# Fitting a minibinder to a strand of a type VI secretion protein

An exposed β-strand poses two chemical problems at once. Its backbone needs hydrogen-bond partners in the proper register, while its side chains, here a mix of aromatic, aliphatic and charged groups, need compatible neighbours on both faces. The target is a type VI secretion protein from Enterobacteriaceae, possibly a single domain of it, and the binder is a 78-residue miniprotein whose first strand pairs with such a strand. All structures and outcomes here are computed, and none has been confirmed by experiment.

Target sequence: MKIFRPLWEDGAALAPQQFQQQARWDEHIADTVAGMGISHPWGVVNAEFDTAALVLSRLNATRLVVRFQDGTMVDTDLADNLPPVCDLSVANGSEVVEVVVALPLLSASGGNLDNGQDSERPRRWKSERLVVQELAGHESGELAILRNAVTLRLSTQENTAYSVSMKVWQYWRL

Starting binder: GFWVMLVFAAGLDDGDDNVAGVEVSEFIDDEDNPLAKKIRRLARKLRRMARSGDYTAKEARKVVRKIKKAVEKYAAEQ

Here is the predicted structure of the unmutated complex.
Amino acid sequence: MKIFRPLWEDGAALAPQQFQQQARWDEHIADTVAGMGISHPWGVVNAEFDTAALVLSRLNATRLVVRFQDGTMVDTDLADNLPPVCDLSVANGSEVVEVVVALPLLSASGGNLDNGQDSERPRRWKSERLVVQELAGHESGELAILRNAVTLRLSTQENTAYSVSMKVWQYWRL
Amino acid sequence: GFWVMLVFAAGLDDGDDNVAGVEVSEFIDDEDNPLAKKIRRLARKLRRMARSGDYTAKEARKVVRKIKKAVEKYAAEQ
Repeated sequence: MKIFRPLWEDGAALAPQQFQQQARWDEHIADTVAGMGISHPWGVVNAEFDTAALVLSRLNATRLVVRFQDGTMVDTDLADNLPPVCDLSVANGSEVVEVVVALPLLSASGGNLDNGQDSERPRRWKSERLVVQELAGHESGELAILRNAVTLRLSTQENTAYSVSMKVWQYWRL
Repeated sequence: GFWVMLVFAAGLDDGDDNVAGVEVSEFIDDEDNPLAKKIRRLARKLRRMARSGDYTAKEARKVVRKIKKAVEKYAAEQ
């Protein structure tokens, strides 16, 4: 997907494309700088799980801070929600289970926001509206935000529509 | 029962070389079992590597393989 550097000239009309391209250019710079310093500038910064849930065959993340290969940050302490609990019982008969943290692929054609309409592909983002404080003054206002549609999926499921960042290898016997 | 959980970065081709953590259940009632001892030692080693960040991808993959093999052998004995 091509990323362009917007021209911010006096009198320019404001459109969502300008802000979107500026944000993607800034992400590209961050990704490029990270890649100059380390060979794998993606992976797990922090991952915490409720290990008591494992005896119930459930993988429950309580904190995820991960960077995907496309430079996307998922941070469940900040902008993102925790993924739904992953049911491990569907892997019946296996003592080894692999689960991935998955994020729907970003389409260059647009349509990356889940708006409740039926879709044959998973959507990258969900929207939420929040009241946020304007920081110089005392007023607050409503802001629409994006949350990454992060999920936990078995590695044996069909995952071609997803980017993956973390793998949890589990062996257990009850 | 017992469980072992390894957490690491996953590219489709590179999943075992960036370990972020390891958790092992309390199956230590088997304190005299050589495989259980080996698993505990390797888990401690991997935890130290993950905390310090002072390791190569090759080193991490080697320790991960040893843990996986030891866990599989231990399970086969049970």

Each candidate is made from, and compared with, the baseline, meaning the best design so far. Swaps always refer to binder residues.

## 1. Phe2→Trp

Could Phe2→Trp give the binder a tighter hold on the target? No, the predicted hold stays similar. Phe2, near the start of the binder's first strand, rests against target Tyr171 and makes a backbone hydrogen bond with target Arg173. Tryptophan keeps both and also lays its larger ring against Arg173. That extra contact brings no evident benefit, so phenylalanine stays.

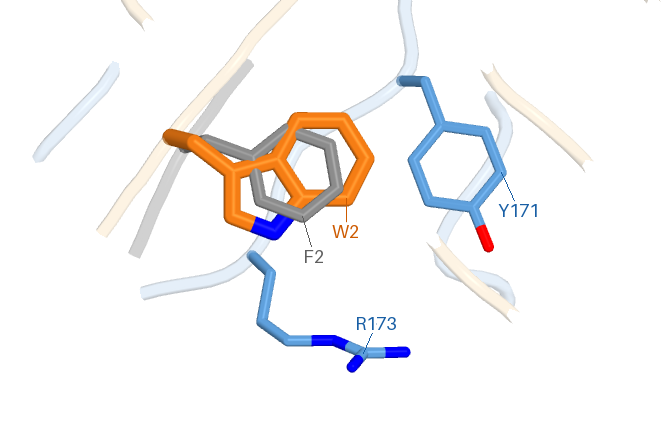
Phe2→Trp beside target Tyr171 and Arg173, with the old side chain gray, the new one orange and target residues blue. The close-ups each come from a single predicted structure, whose polar contacts are dashed; a bond that most other predictions lack is treated as absent in the text.

## 2. Phe2→Glu + Val7→Ile

Is Phe2→Glu + Val7→Ile expected to increase affinity? No, a decrease is expected. In the baseline, binder Phe2 meets target Tyr171, and Val7, further along the binder strand, meets target Met166 and Val168. The candidate cannot be placed reliably. Trading a ring for a charge may cost nonpolar contact, or isoleucine may crowd its neighbours, but the effects cannot be separated. Neither swap is kept.

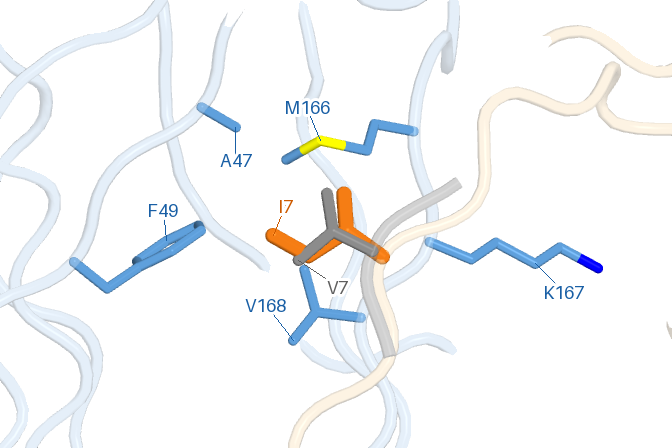
Val7→Ile with target Phe49, Met166 and Val168.

## 3. Val4→Arg

What happens to binding if we go with Val4→Arg? It is predicted to get much weaker. Binder Val4 pairs its backbone with target Tyr171, whereas the arginine version has no dependable pose. Valine's β-branched side chain favors an extended backbone, so a long, flexible, charged replacement may undermine the pairing. Valine stays.

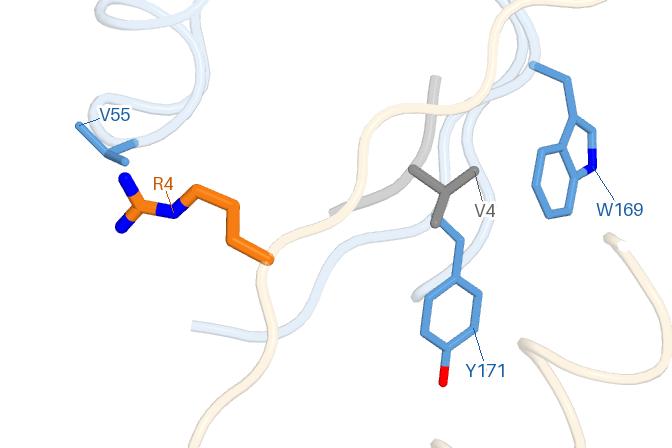
Val4→Arg laid onto the baseline pose, near target Val55, Trp169 and Tyr171.

## 4. Phe8→Glu + Val71→Phe

After Phe8→Glu + Val71→Phe, does the binder bind more or less avidly? Much less avidly, the prediction suggests. Phe8 in the binder strand lies against target Lys167 and pairs with its backbone, while Val71 in the binder's third helix touches target Trp169 and Tyr171. The new arrangement is uncertain. Although glutamate could attract lysine, it removes a broad nonpolar surface, and phenylalanine may overfill the space beside the helix. Either could be responsible, and both are dropped.

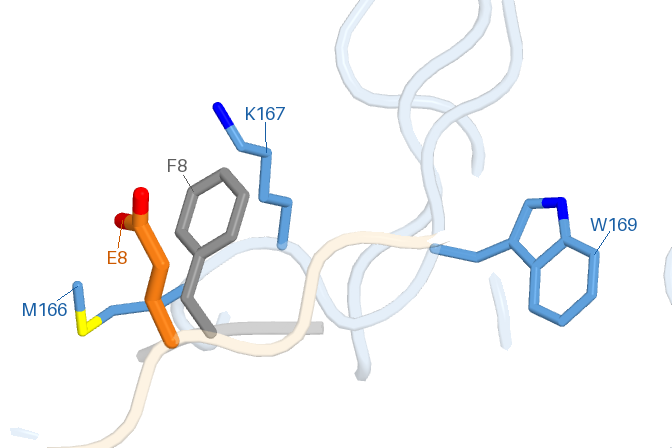
Phe8→Glu with target Met166, Lys167 and Trp169.

## 5. Gly11→Met

If we introduce Gly11→Met, should we expect the binder to improve? No, expect a steep decline. Gly11, in the binder's first helix, only grazes target Trp42 and Gln69, and methionine leaves the complex poorly defined. There may be no room for a long side chain, or the backbone may need glycine's freedom. Glycine stays.

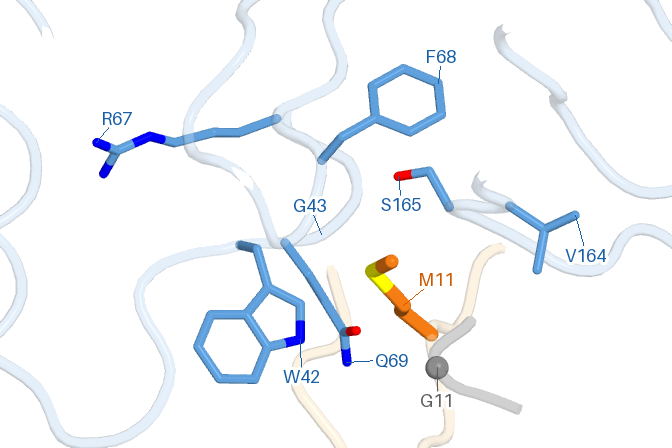
Gly11→Met among target Trp42, Gln69, Val164 and Ser165.

## 6. Phe8→Ile

Could Phe8→Ile tighten the binder's hold? No, the modelled hold is far looser. Binder Phe8 covers part of target Lys167, and no trustworthy pose emerges with isoleucine. Because isoleucine is both hydrophobic and comfortable in strands, those properties seem insufficient here. A flat ring may better suit the lysine's hydrocarbon stem. The baseline is unchanged.

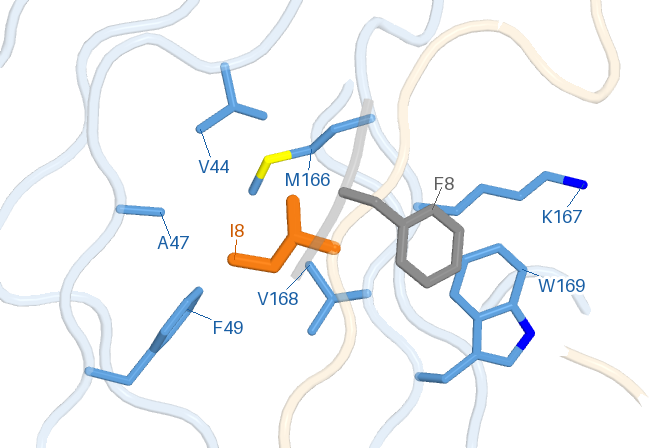
Phe8→Ile near target Met166, Lys167, Val168 and Trp169.

## 7. Asp17→Gly

Is Asp17→Gly expected to raise affinity? No, a large decrease is expected. Asp17 sits in a binder loop and only brushes target His40, and the glycine version has no reliable placement. The contacts do not explain so large a loss, though glycine might make the loop too mobile. Aspartate stays.

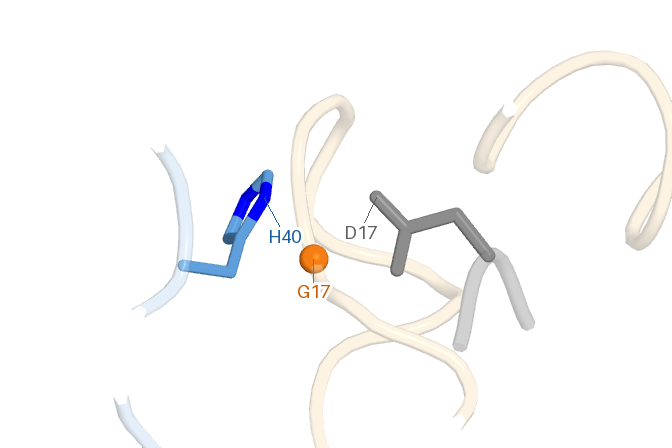
Asp17→Gly laid onto the baseline pose, beside target His40.

## 8. Leu6→Ala + Asp14→Val

What happens to binding with Leu6→Ala + Asp14→Val? Computed binding gets much weaker. Leu6 in the binder strand engages target Trp169 through both backbone and side chain, while Asp14 in the binder's first helix has no consistent target partner. The candidate's pose is unresolved. Alanine plausibly covers too little of the tryptophan, but valine could also destabilize the helix. Neither is carried forward.

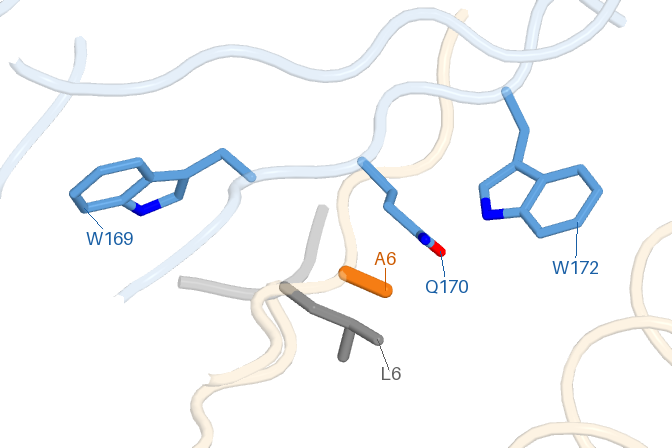
Leu6→Ala with target Trp169, Gln170 and Trp172.

## 9. Val71→Leu

After Val71→Leu, is the target bound more or less avidly? Less avidly, by prediction. Binder Val71 reaches from the third helix to the rings of target Trp169 and Tyr171, but where leucine would settle is unclear. Both larger residues tried here appear in poorer candidates, which suggests limited space, although only leucine is tested alone. Valine stays.

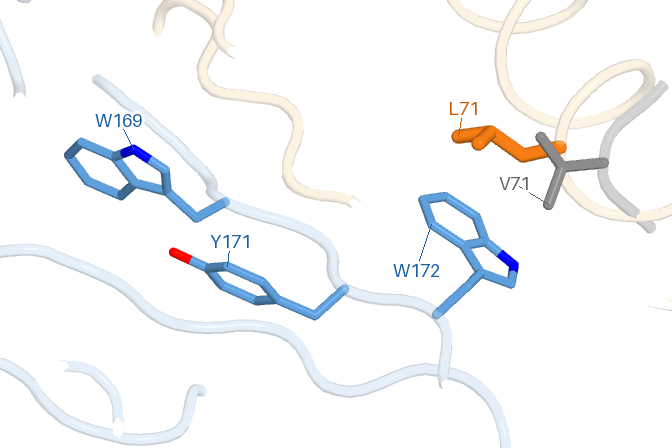
Val71→Leu near target Trp169, Tyr171 and Trp172.

## 10. Ala10→Pro

If we introduce Ala10→Pro, should we expect an improvement? Yes, a large one is expected. Ala10, at the start of the binder's first helix, touches target Lys167 and shares a backbone hydrogen bond with target Ser165. Proline gives up that bond but nestles against target Trp42, Val164, Ser165, Met166 and Lys167. Elsewhere, binder Ala20 gains a backbone hydrogen bond with target Val44.

Proline often suits the beginning of a helix, and its ring probably fills this patch while stiffening the turn out of the strand. This candidate becomes the baseline.

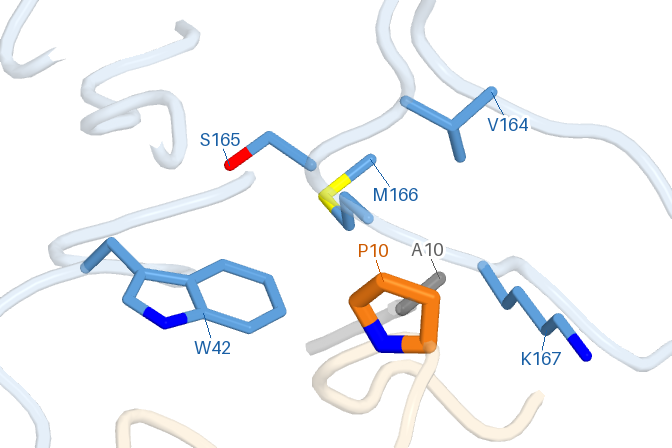
Ala10→Pro with target Trp42, Val164, Ser165, Met166 and Lys167.

## 11. Val4→Phe

Could Val4→Phe give a tighter hold? No, a much looser hold is predicted. Binder Val4 bonds to the backbone of target Tyr171, and with phenylalanine no convincing complex forms in the model. Since arginine also fares badly, charge alone is an unlikely explanation. The position seems to prefer a compact, β-branched residue, and valine is retained.

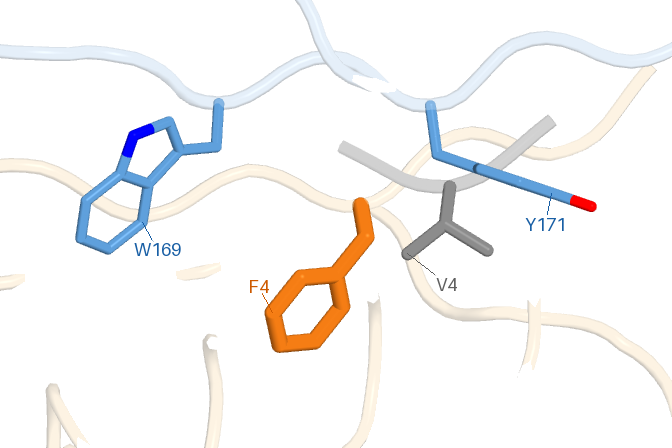
Val4→Phe beside target Trp169 and Tyr171.

## 12. Leu6→Pro

Is Leu6→Pro expected to increase affinity? No, a sharp decrease is expected. Binder Leu6 leans on target Trp169 and pairs with its backbone, whereas the proline version cannot be positioned with confidence. Proline lacks an amide hydrogen and distorts strands, so it probably breaks the pairing. Like alanine, it also lacks leucine's reach. The swap is discarded.

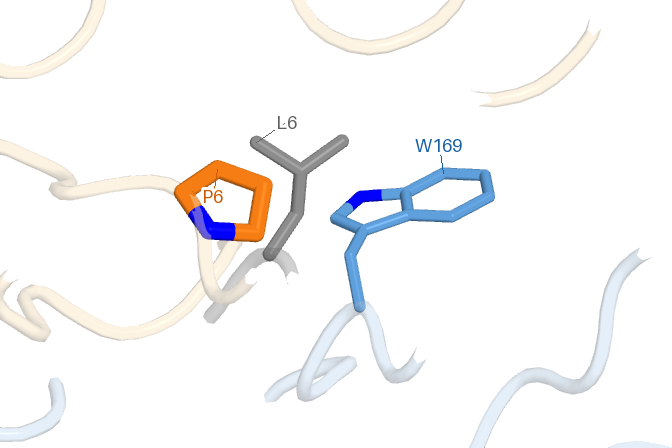
Leu6→Pro beside target Trp169.

## 13. Phe8→Tyr + Ala20→Phe

What happens to binding if we go with Phe8→Tyr + Ala20→Phe? It is predicted to improve. Binder Tyr8 keeps the backbone bond and side-chain contact with target Lys167, but loses the contact that the baseline's Phe8 has with target Trp169. In the binder loop, Ala20 offers just a backbone bond to target Val44. Phe20 keeps it, adds another to target Trp42, and spreads across the target from Pro41 to Val45. Binder Ala9 also picks up contact with that tryptophan.

The broader nonpolar coverage by Phe20 is a plausible source of the gain, but neither swap is tested alone. Both enter the baseline.

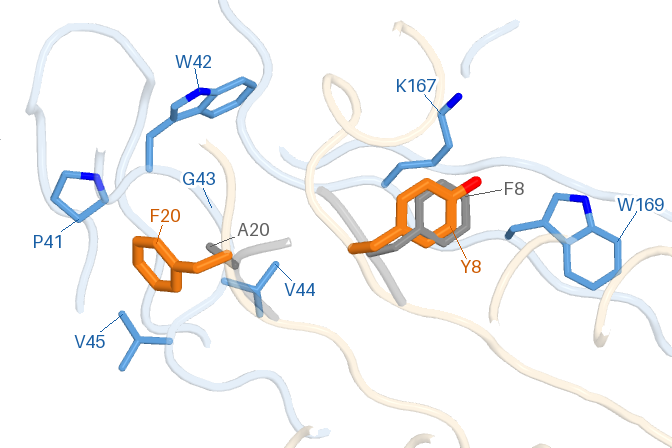
Phe8→Tyr + Ala20→Phe with target Pro41 through Val45, Lys167 and Trp169.

## 14. Ala75→Val + Gln78→Gly

After Ala75→Val + Gln78→Gly, does the binder bind more or less avidly? Far less avidly, as modelled. Ala75, in the binder's third helix, sits against target Tyr171, and its backbone hydrogen-bonds to target Arg173. Valine meets target Trp172 instead. The binder's terminal Gln78 skims the same arginine, while glycine has no lasting contact.

The whole pose shifts. Binder Met5, Val7 and Ala9 gain contacts with target Thr51, Phe49 and Val44, respectively, while binder Phe2, Val7 and Tyr8 lose their packing against target Arg173, Val44 and Lys167. Valine's bulk may force this movement, though glycine could contribute by fraying the helix end. Both are dropped.

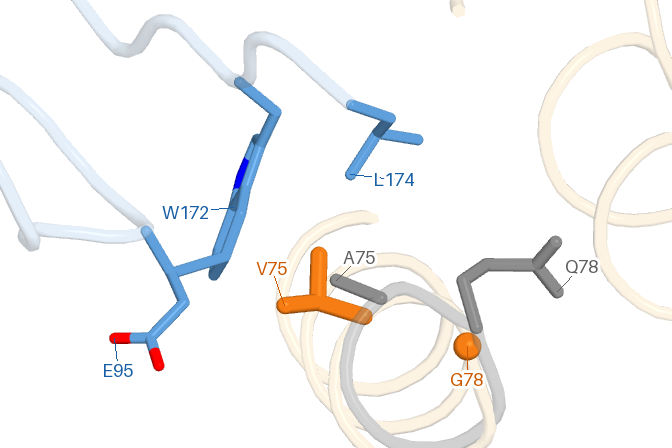
Ala75→Val + Gln78→Gly with the old binder laid onto the new pose, near target Glu95, Trp172 and Leu174.

## 15. Lys68→Glu

If we introduce Lys68→Glu, should we expect the binder to improve? No, expect a large decline. From the binder's third helix, both side chains reach target Trp169. Lysine's positive charge may suit the electron-rich ring better than glutamate's negative one. Binder Ala9, Asp16 and Val19 also lose their interactions with target Trp42, a distant effect that the local contact does not explain. Lysine stays.

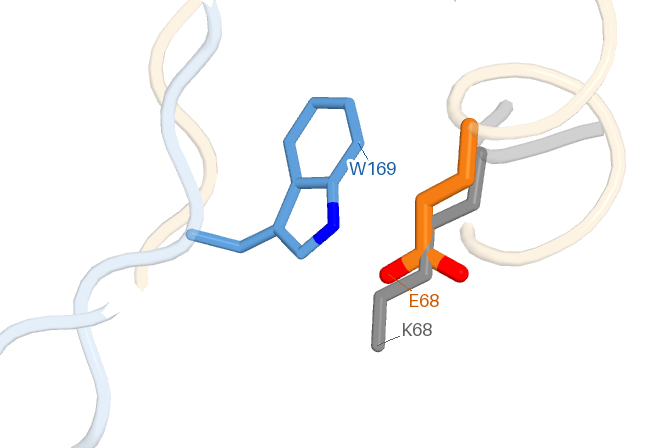
Lys68→Glu beside target Trp169.

## The resulting design and what the target wants

The best design is candidate 13, which carries Phe8→Tyr + Ala10→Pro + Ala20→Phe. It is predicted to bind far better than the starting design, with a confidently modelled interface.

Final binder: GFWVMLVYAPGLDDGDDNVFGVEVSEFIDDEDNPLAKKIRRLARKLRRMARSGDYTAKEARKVVRKIKKAVEKYAAEQ

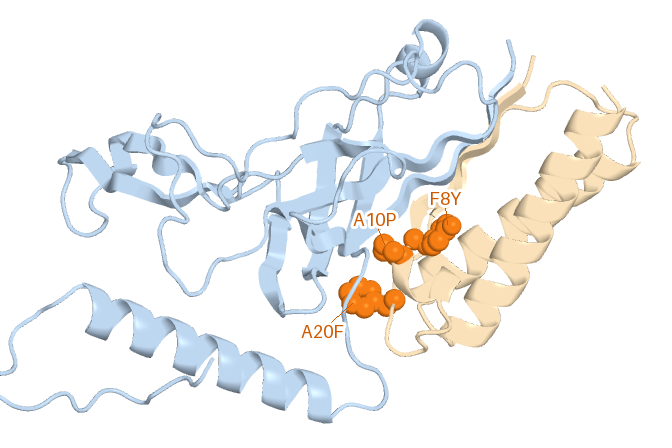
The final complex, with the target pale blue, the binder pale orange and the side chains changed by Phe8→Tyr + Ala10→Pro + Ala20→Phe as orange spheres.

The predictions favor an unbroken binder strand whose positions 2, 4, 6 and 8 pair with the backbone of target Arg173, Tyr171, Trp169 and Lys167. They point to aromatic rings at 2 and 8, compact valine at 4 and leucine at 6. On the strand's other face, binder Trp3, Met5 and Val7 cover a nonpolar patch that includes target Phe49, Leu54, Met166 and Val168.

Around target Trp42, they favor proline at binder position 10 and phenylalanine at 20, the latter tested only alongside Tyr8. Over target Trp169 and Tyr171, they favor a binder helix bearing lysine at 68 and small nonpolar residues at 71 and probably 75. They argue against proline in the middle of the strand, extra bulk at binder positions 4, 11 or 71, glycine at 17 and negative charge at 68.